Nanobody variants against a Spo0A C-terminal domain

A largely helical surface that sets charged side chains beside tyrosines, leucines and a phenylalanine poses a mixed problem: a binder must cover nonpolar groups while compensating polar ones for the water it displaces. The target presenting this surface is a sporulation initiation factor Spo0A C-terminal domain-containing protein from Eubacteriales. All structures and binding outcomes here are predicted by computer, and none is measured.

Target sequence: MPLKDIILLIQSVSGHPCHKSYYHLALAVYYCCDFQIYHGFCLDRQIYPLISDETELPVKSISRSISRAVCDCWDYGNRKKLDQIASRHLTEKPTPKEFIVYLCSYLMGFSADLMI

Starting nanobody (VHH): QVQLVETGGGLVQPGGSLRLSCTASGFTAPITLMRWVRQAPGKGLEWLSGIKVDGSRKTYADSVKGRFTISRDNAKNTLYLQMNSLQPDDTAVYFCAARVDESDSDDFYEDFRVYWGQGTQVTVSS

Here is the predicted structure of the unmutated complex.
Amino acid sequence: MPLKDIILLIQSVSGHPCHKSYYHLALAVYYCCDFQIYHGFCLDRQIYPLISDETELPVKSISRSISRAVCDCWDYGNRKKLDQIASRHLTEKPTPKEFIVYLCSYLMGFSADLMI
Amino acid sequence: QVQLVETGGGLVQPGGSLRLSCTASGFTAPITLMRWVRQAPGKGLEWLSGIKVDGSRKTYADSVKGRFTISRDNAKNTLYLQMNSLQPDDTAVYFCAARVDESDSDDFYEDFRVYWGQGTQVTVSS
């Protein structure tokens, strides 16, 4: 999945699209798409180390950055677009893992239920 | 045609060593980072090690630090993983990956693509 397409999708749902947290989220989605992760996974063991190595930031910093992006989308972003991406009506803020899976499954054309 | 080809996998006894190779060919944009990742049977992917192509930085996961050594031969465009003190838990398919810089000079953010090899099987068994 081209990184530019991921960034464009995130911008369509984000509240404040210029923040670096969205770049870290885009990287997480990029690797989730490449791995086709629907066999159970741990973000901090499988995805965040790749981003940490690439950006030279600690895994904890990557985790916090992505959590901030998810909060921004939920609090200030396009809720109708987020529901479309998730293929459901969301009644509470998704976890970072859930949000990454929703974005990845939307881009790949799969149901998020098959990936969670 | 862009291609990453891993070789050097096989069967080895516990405590043994293997050297994996990954040859990159057909890349027109610069490779900036190469890495090794593995997937054990029924497990998720595990990042192991990364190297910047300029040789300025090598990184290792804690699980392999001290046993595995990443290196690159720039003339052959080949990535290596020297694996020592192998144990049954190291049994996996090992993948090579290359990050290619596709950024335009007027992009507001880094643009890149990651290419993956087909993997090579490593089996550690007595």

Residues are numbered sequentially along each chain, without an antibody numbering scheme. All mutations are in the binder, and target residues are identified as such. Each variant is made from, and compared with, the reference: the best design up to that point, initially the starting nanobody.

1. Here G50K+R113M is examined, and predicted binding is greatly diminished. In the reference, G50 in CDR2 only grazes target D53, and R113 in CDR3 only grazes target Y30. The variant cannot be placed reliably on the target. A lysine may be too large for the space around the glycine, but the effects of the two mutations cannot be separated.

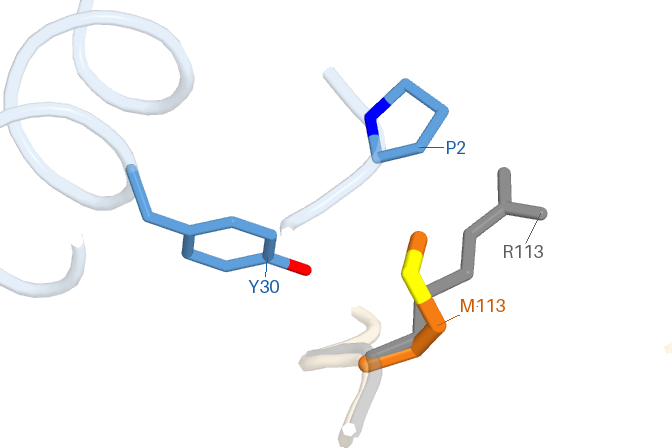
R113M near target P2 and Y30, with the variant laid onto the earlier design's pose; the old side chain is gray, the new one orange and target residues blue. Each close-up shows one of several predicted models, with close polar atoms joined by dashes; the text counts only contacts that most of the models share.

2. Against the target, R57T+R99N makes for a far worse predicted binder. R57 in CDR2 forms a salt bridge with target D53, hydrogen-bonds to its backbone and lies against target E56, while R99 in CDR3 pairs with target E54. No dependable binding mode emerges with the shorter, neutral replacements. Lost charge pairing is a plausible cause, although neither mutation is isolated.

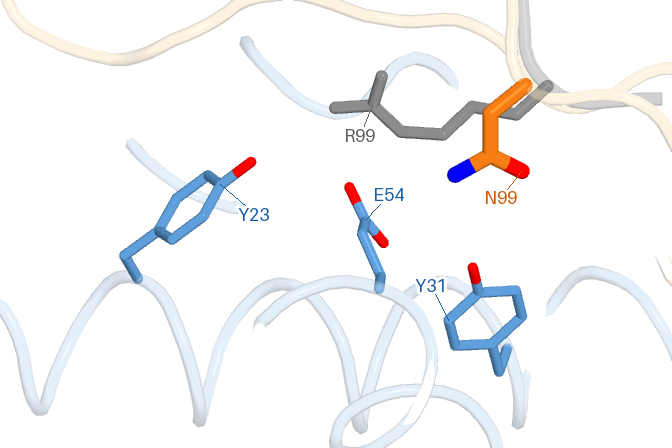
R99N with target Y23, Y31 and E54.

3. It would seem that F112L leaves predicted affinity much lower. F112 in CDR3 rests against target L3, L27, Y30 and E54, and the leucine variant has no convincing modelled complex. Leucine remains hydrophobic but offers less surface, which suggests that this particular reference, with its present CDR3, depends on the reach of the ring.

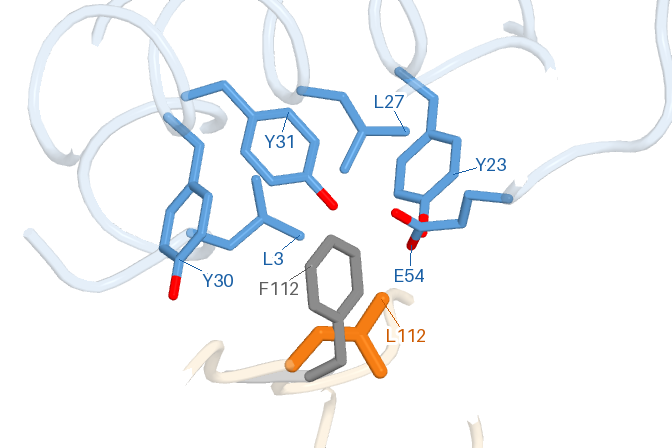
F112L among target L3, Y23, L27, Y30, Y31 and E54.

4. When F112R is examined, computed binding is sharply diminished. The phenyl ring that meets target L3, L27 and Y30 gives way to a flexible, charged side chain, and the binder's position becomes uncertain. Arginine could in principle pair with target E54, but that may not repay the cost of putting a charge beside leucines.

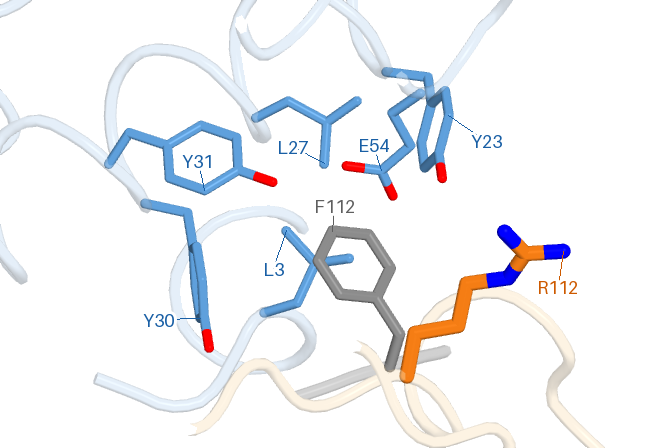
F112R among target L3, L27, Y30 and E54.

5. R99H makes for a much poorer binder in the prediction. The reference arginine lies against target E54 and forms a salt bridge with it, whereas the variant yields no trustworthy arrangement. Histidine is shorter and mostly neutral. The lost charge may matter in this background, or the rigid ring may fit badly.

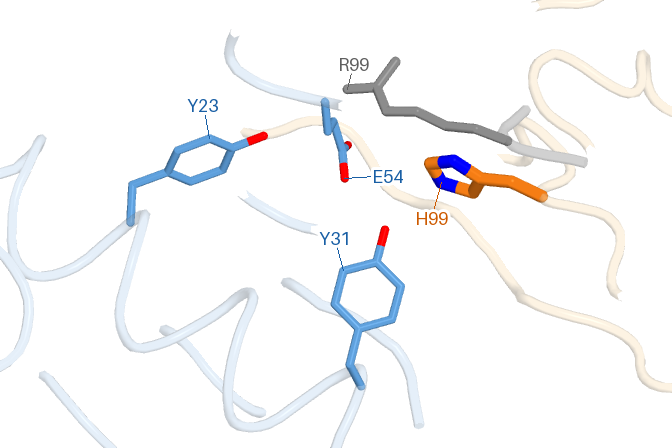
R99H with target Y23, Y31 and E54.

6. F112K appears to leave modelled affinity far lower. No reliable complex is obtained once lysine replaces the ring contacting target L3, L27, Y30 and E54. Together with the arginine result, this suggests that the largely nonpolar surroundings of position 112 accommodate a positive charge poorly.

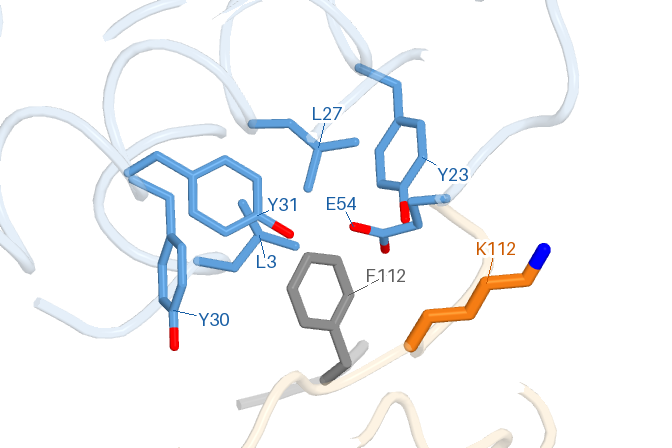
F112K among target L3, L27, Y30 and E54.

7. Here K52N is examined, and it strongly reduces predicted binding. K52 in CDR2 forms a salt bridge with E56, in a target loop, and the variant has no well-defined placement. Asparagine lacks both the charge and the length of lysine, so it probably cannot maintain that link.

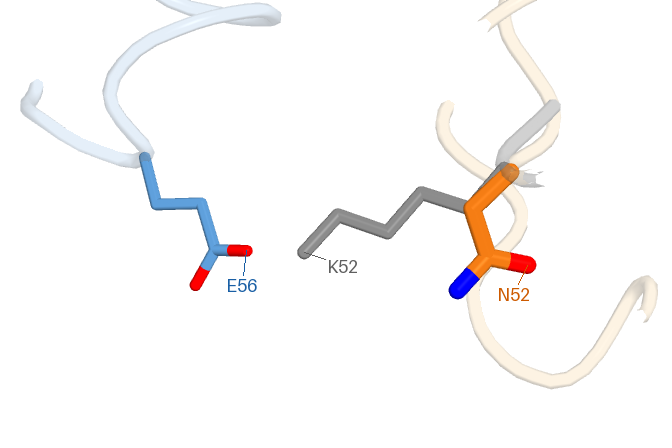
K52N beside target E56.

8. Against the target, D111N makes for a far better predicted binder. D111 in CDR3 has only marginal contact with target L3, whereas N111 lies against target K4. Elsewhere in the loop, D104 and D107 gain salt bridges with target K4, and Y109 gains a hydrogen bond to the backbone of target H19. Because asparagine is nearly the same size as aspartate, a reasonable inference is that removing a charge lets this very acidic loop settle differently. The variant becomes the reference.

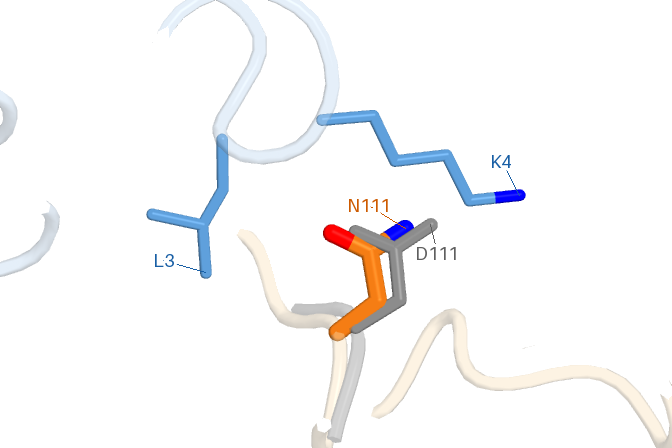
D111N beside target L3 and K4.

9. It would seem that R99T+E110P leaves computed affinity higher. T99 gives up the arginine's salt bridge and scarcely reaches target E54. P110 keeps the backbone hydrogen bond that E110 makes to target Y23 and adds packing against that residue, while binder R35 gains a hydrogen bond to the backbone of target L50. Proline may stiffen CDR3 and further ease its charge repulsion, but neither mutation can be credited alone. The salt bridge from position 99 is evidently dispensable in this setting. Both mutations are carried forward.

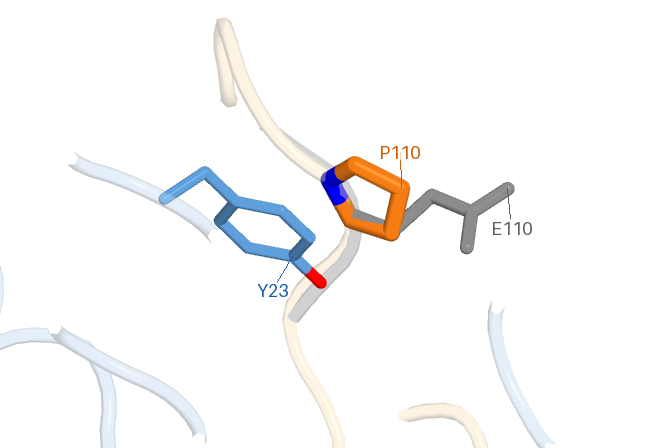
E110P beside target Y23.

10. R35F is examined, and modelled binding falls steeply. R35 in CDR1 hydrogen-bonds to target Y31 and the backbone of target L50, lies against target D53 and E54, and forms a salt bridge with the latter. The variant cannot be positioned with confidence. Phenylalanine supplies none of these polar bonds and would probably leave the acidic groups poorly compensated.

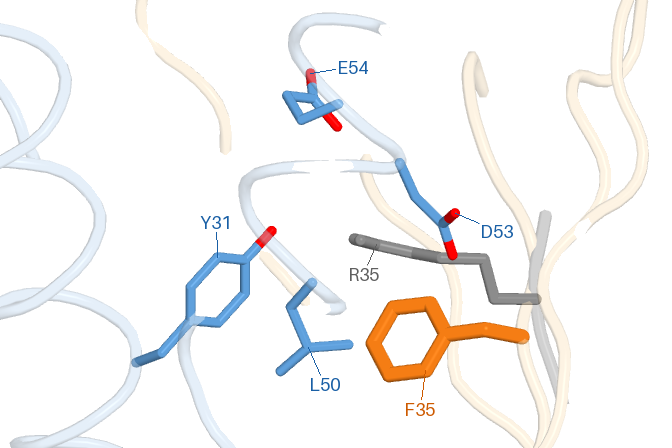
R35F with target Y31, L50, D53 and E54.

11. D104E makes for an essentially unchanged binder in the prediction. Aspartate and glutamate at this CDR3 position both form a salt bridge with target K4, so the flexible partners seem able to absorb an extra methylene group. The reference keeps D104.

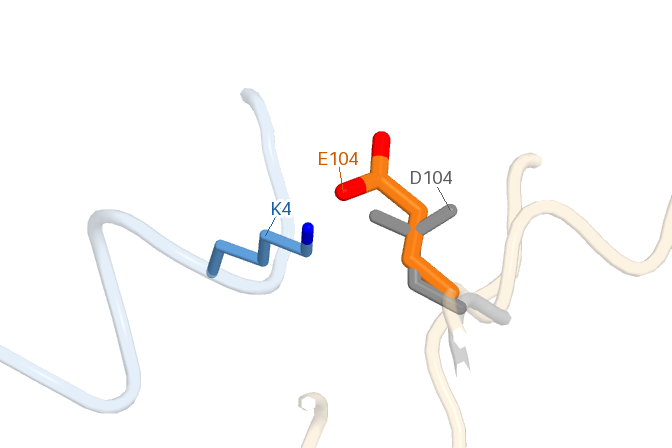
D104E beside target K4.

12. P110Y+F112K appears to leave predicted affinity much lower. Y110 still lies against target Y23 but loses the backbone hydrogen bond. K112 hydrogen-bonds to target Y23 and forms a salt bridge with target E54, while giving up the contacts with target L3 and L27. In addition, binder D104 loses its salt bridge to target K4, and binder N111 no longer rests against that lysine. The new polar bonds seem not to offset a wider disturbance of CDR3, which either mutation could cause.

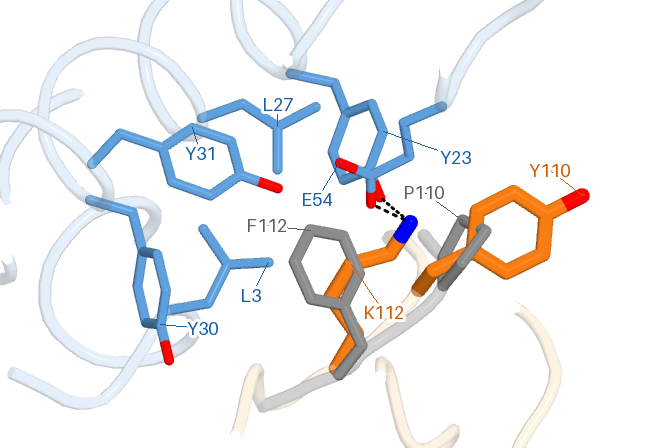
P110Y+F112K with target L3, Y23, L27, Y30 and E54.

13. Here R57I is examined, and expected binding is greatly weakened. In the current reference, R57 forms salt bridges with target D53 and E56 and hydrogen-bonds to the backbone of the former. Isoleucine can make none of these bonds, and no credible complex results. This single mutation supports a role for R57 that variant 2 could not isolate.

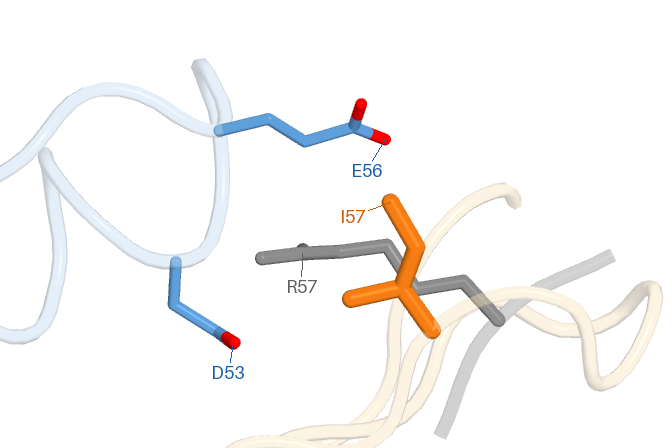
R57I beside target D53 and E56.

14. Against the target, Y109K makes for a far worse modelled binder. Y109 in CDR3 hydrogen-bonds to the backbone of target C18 and H19 and nestles against target K20 and Y23. K109 instead contacts target I7. The salt bridge from D104 to target K4 and the backbone hydrogen bond from P110 to target Y23 also disappear, suggesting that the tyrosine helps hold the surrounding loop in place.

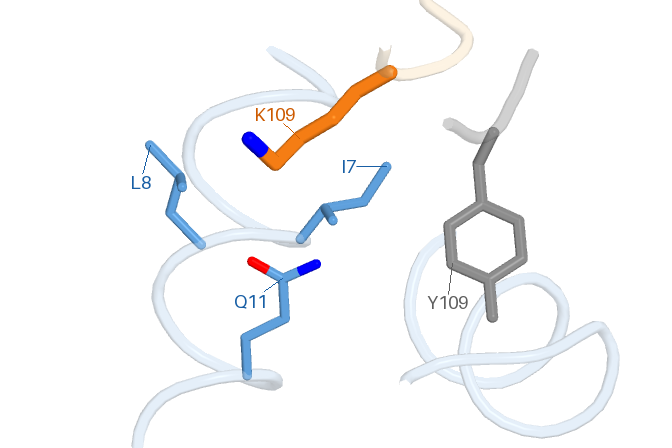
Y109K near target I7, L8 and Q11, with the old binder laid onto the new pose.

15. It would seem that F112L, made in the current reference, leaves predicted affinity higher. Leucine retains the packing against target E54 but loses that against target L3 and L27, so the contacts do not explain the gain. The same mutation is strongly unfavorable in variant 3. The difference is the presence of R99T, E110P and D111N, which may seat CDR3 so that it no longer needs the larger ring. This variant becomes the reference.

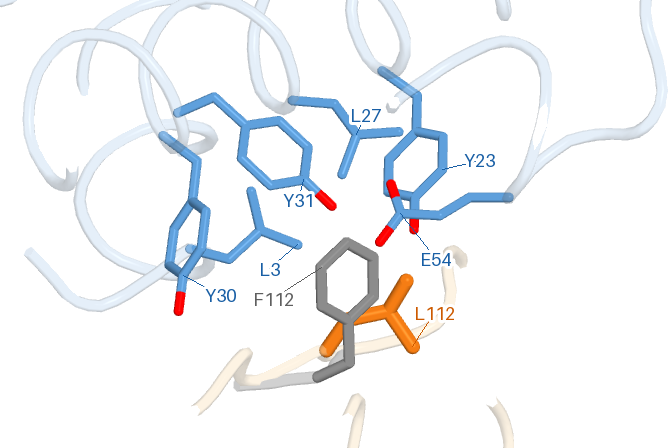
F112L with target L3, Y23, L27, Y30, Y31 and E54.

16. When G50D is examined, computed binding is severely diminished. G50 makes only glancing contact with target D53, and the aspartate variant has no reliable bound arrangement. Repulsion from target D53 and E54 is possible. Since the variant carrying lysine here also fares badly, albeit with a second mutation, lack of room is an explanation that would cover both.

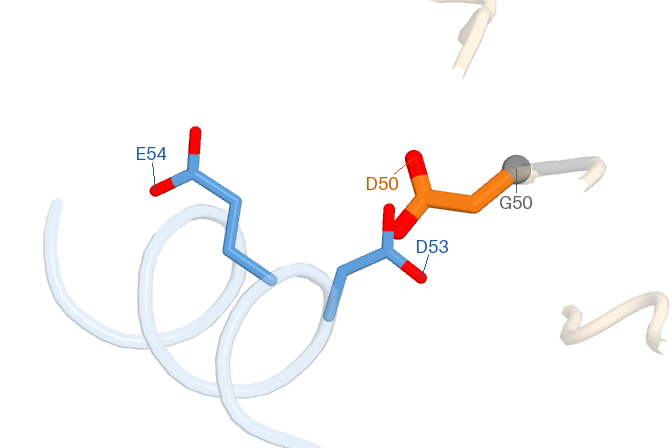
G50D near target D53 and E54, with the variant laid onto the earlier design's pose.

The best design overall is variant 15, which carries R99T+E110P+D111N+F112L. It is predicted to bind far better than the starting nanobody, and its interface is modelled with confidence.

Final sequence: QVQLVETGGGLVQPGGSLRLSCTASGFTAPITLMRWVRQAPGKGLEWLSGIKVDGSRKTYADSVKGRFTISRDNAKNTLYLQMNSLQPDDTAVYFCAATVDESDSDDFYPNLRVYWGQGTQVTVSS

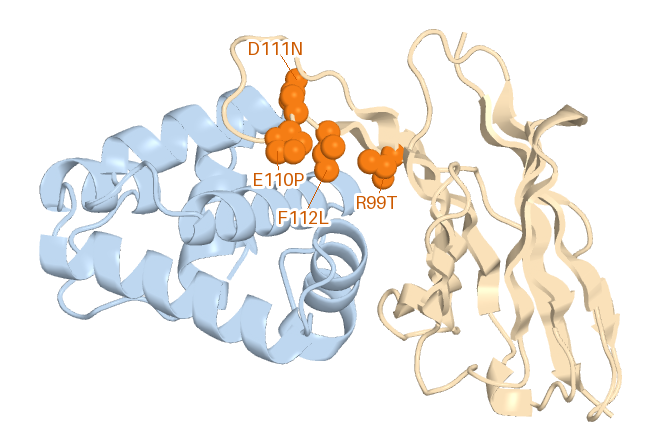
The whole final complex, with the target pale blue, the binder pale orange and the side chains that differ from the start shown as orange spheres.

The predictions favor long, positively charged side chains facing target D53, E54 and E56. Binder R35, K52 and R57 fill this role, and the neutral replacement tried at each greatly lowers predicted binding. Around them, T59 hydrogen-bonds to target D53, W47 covers target P49 and L50, V114 meets target Y30 and Y31, and the framework residues L45 and W116 contact target F35. These supporting positions are not varied, so their importance is inferred from the structure alone.

In CDR3, the predictions favor acidic residues that reach target K4, with D107 joined by either aspartate or glutamate at 104, but a neutral asparagine at 111. They also favor tyrosine at 109, which in the final model bonds to the backbone of target C18 and K20, and proline at 110 against target Y23, introduced together with threonine at 99. Position 112 is best kept hydrophobic, with phenylalanine preferred in the starting loop and leucine in the final one. The changes to avoid are a positive charge at 109 or 112, a charged side chain in place of G50, loss of the basic residues at 35, 52 and 57, and, at least in the starting background, histidine at 99.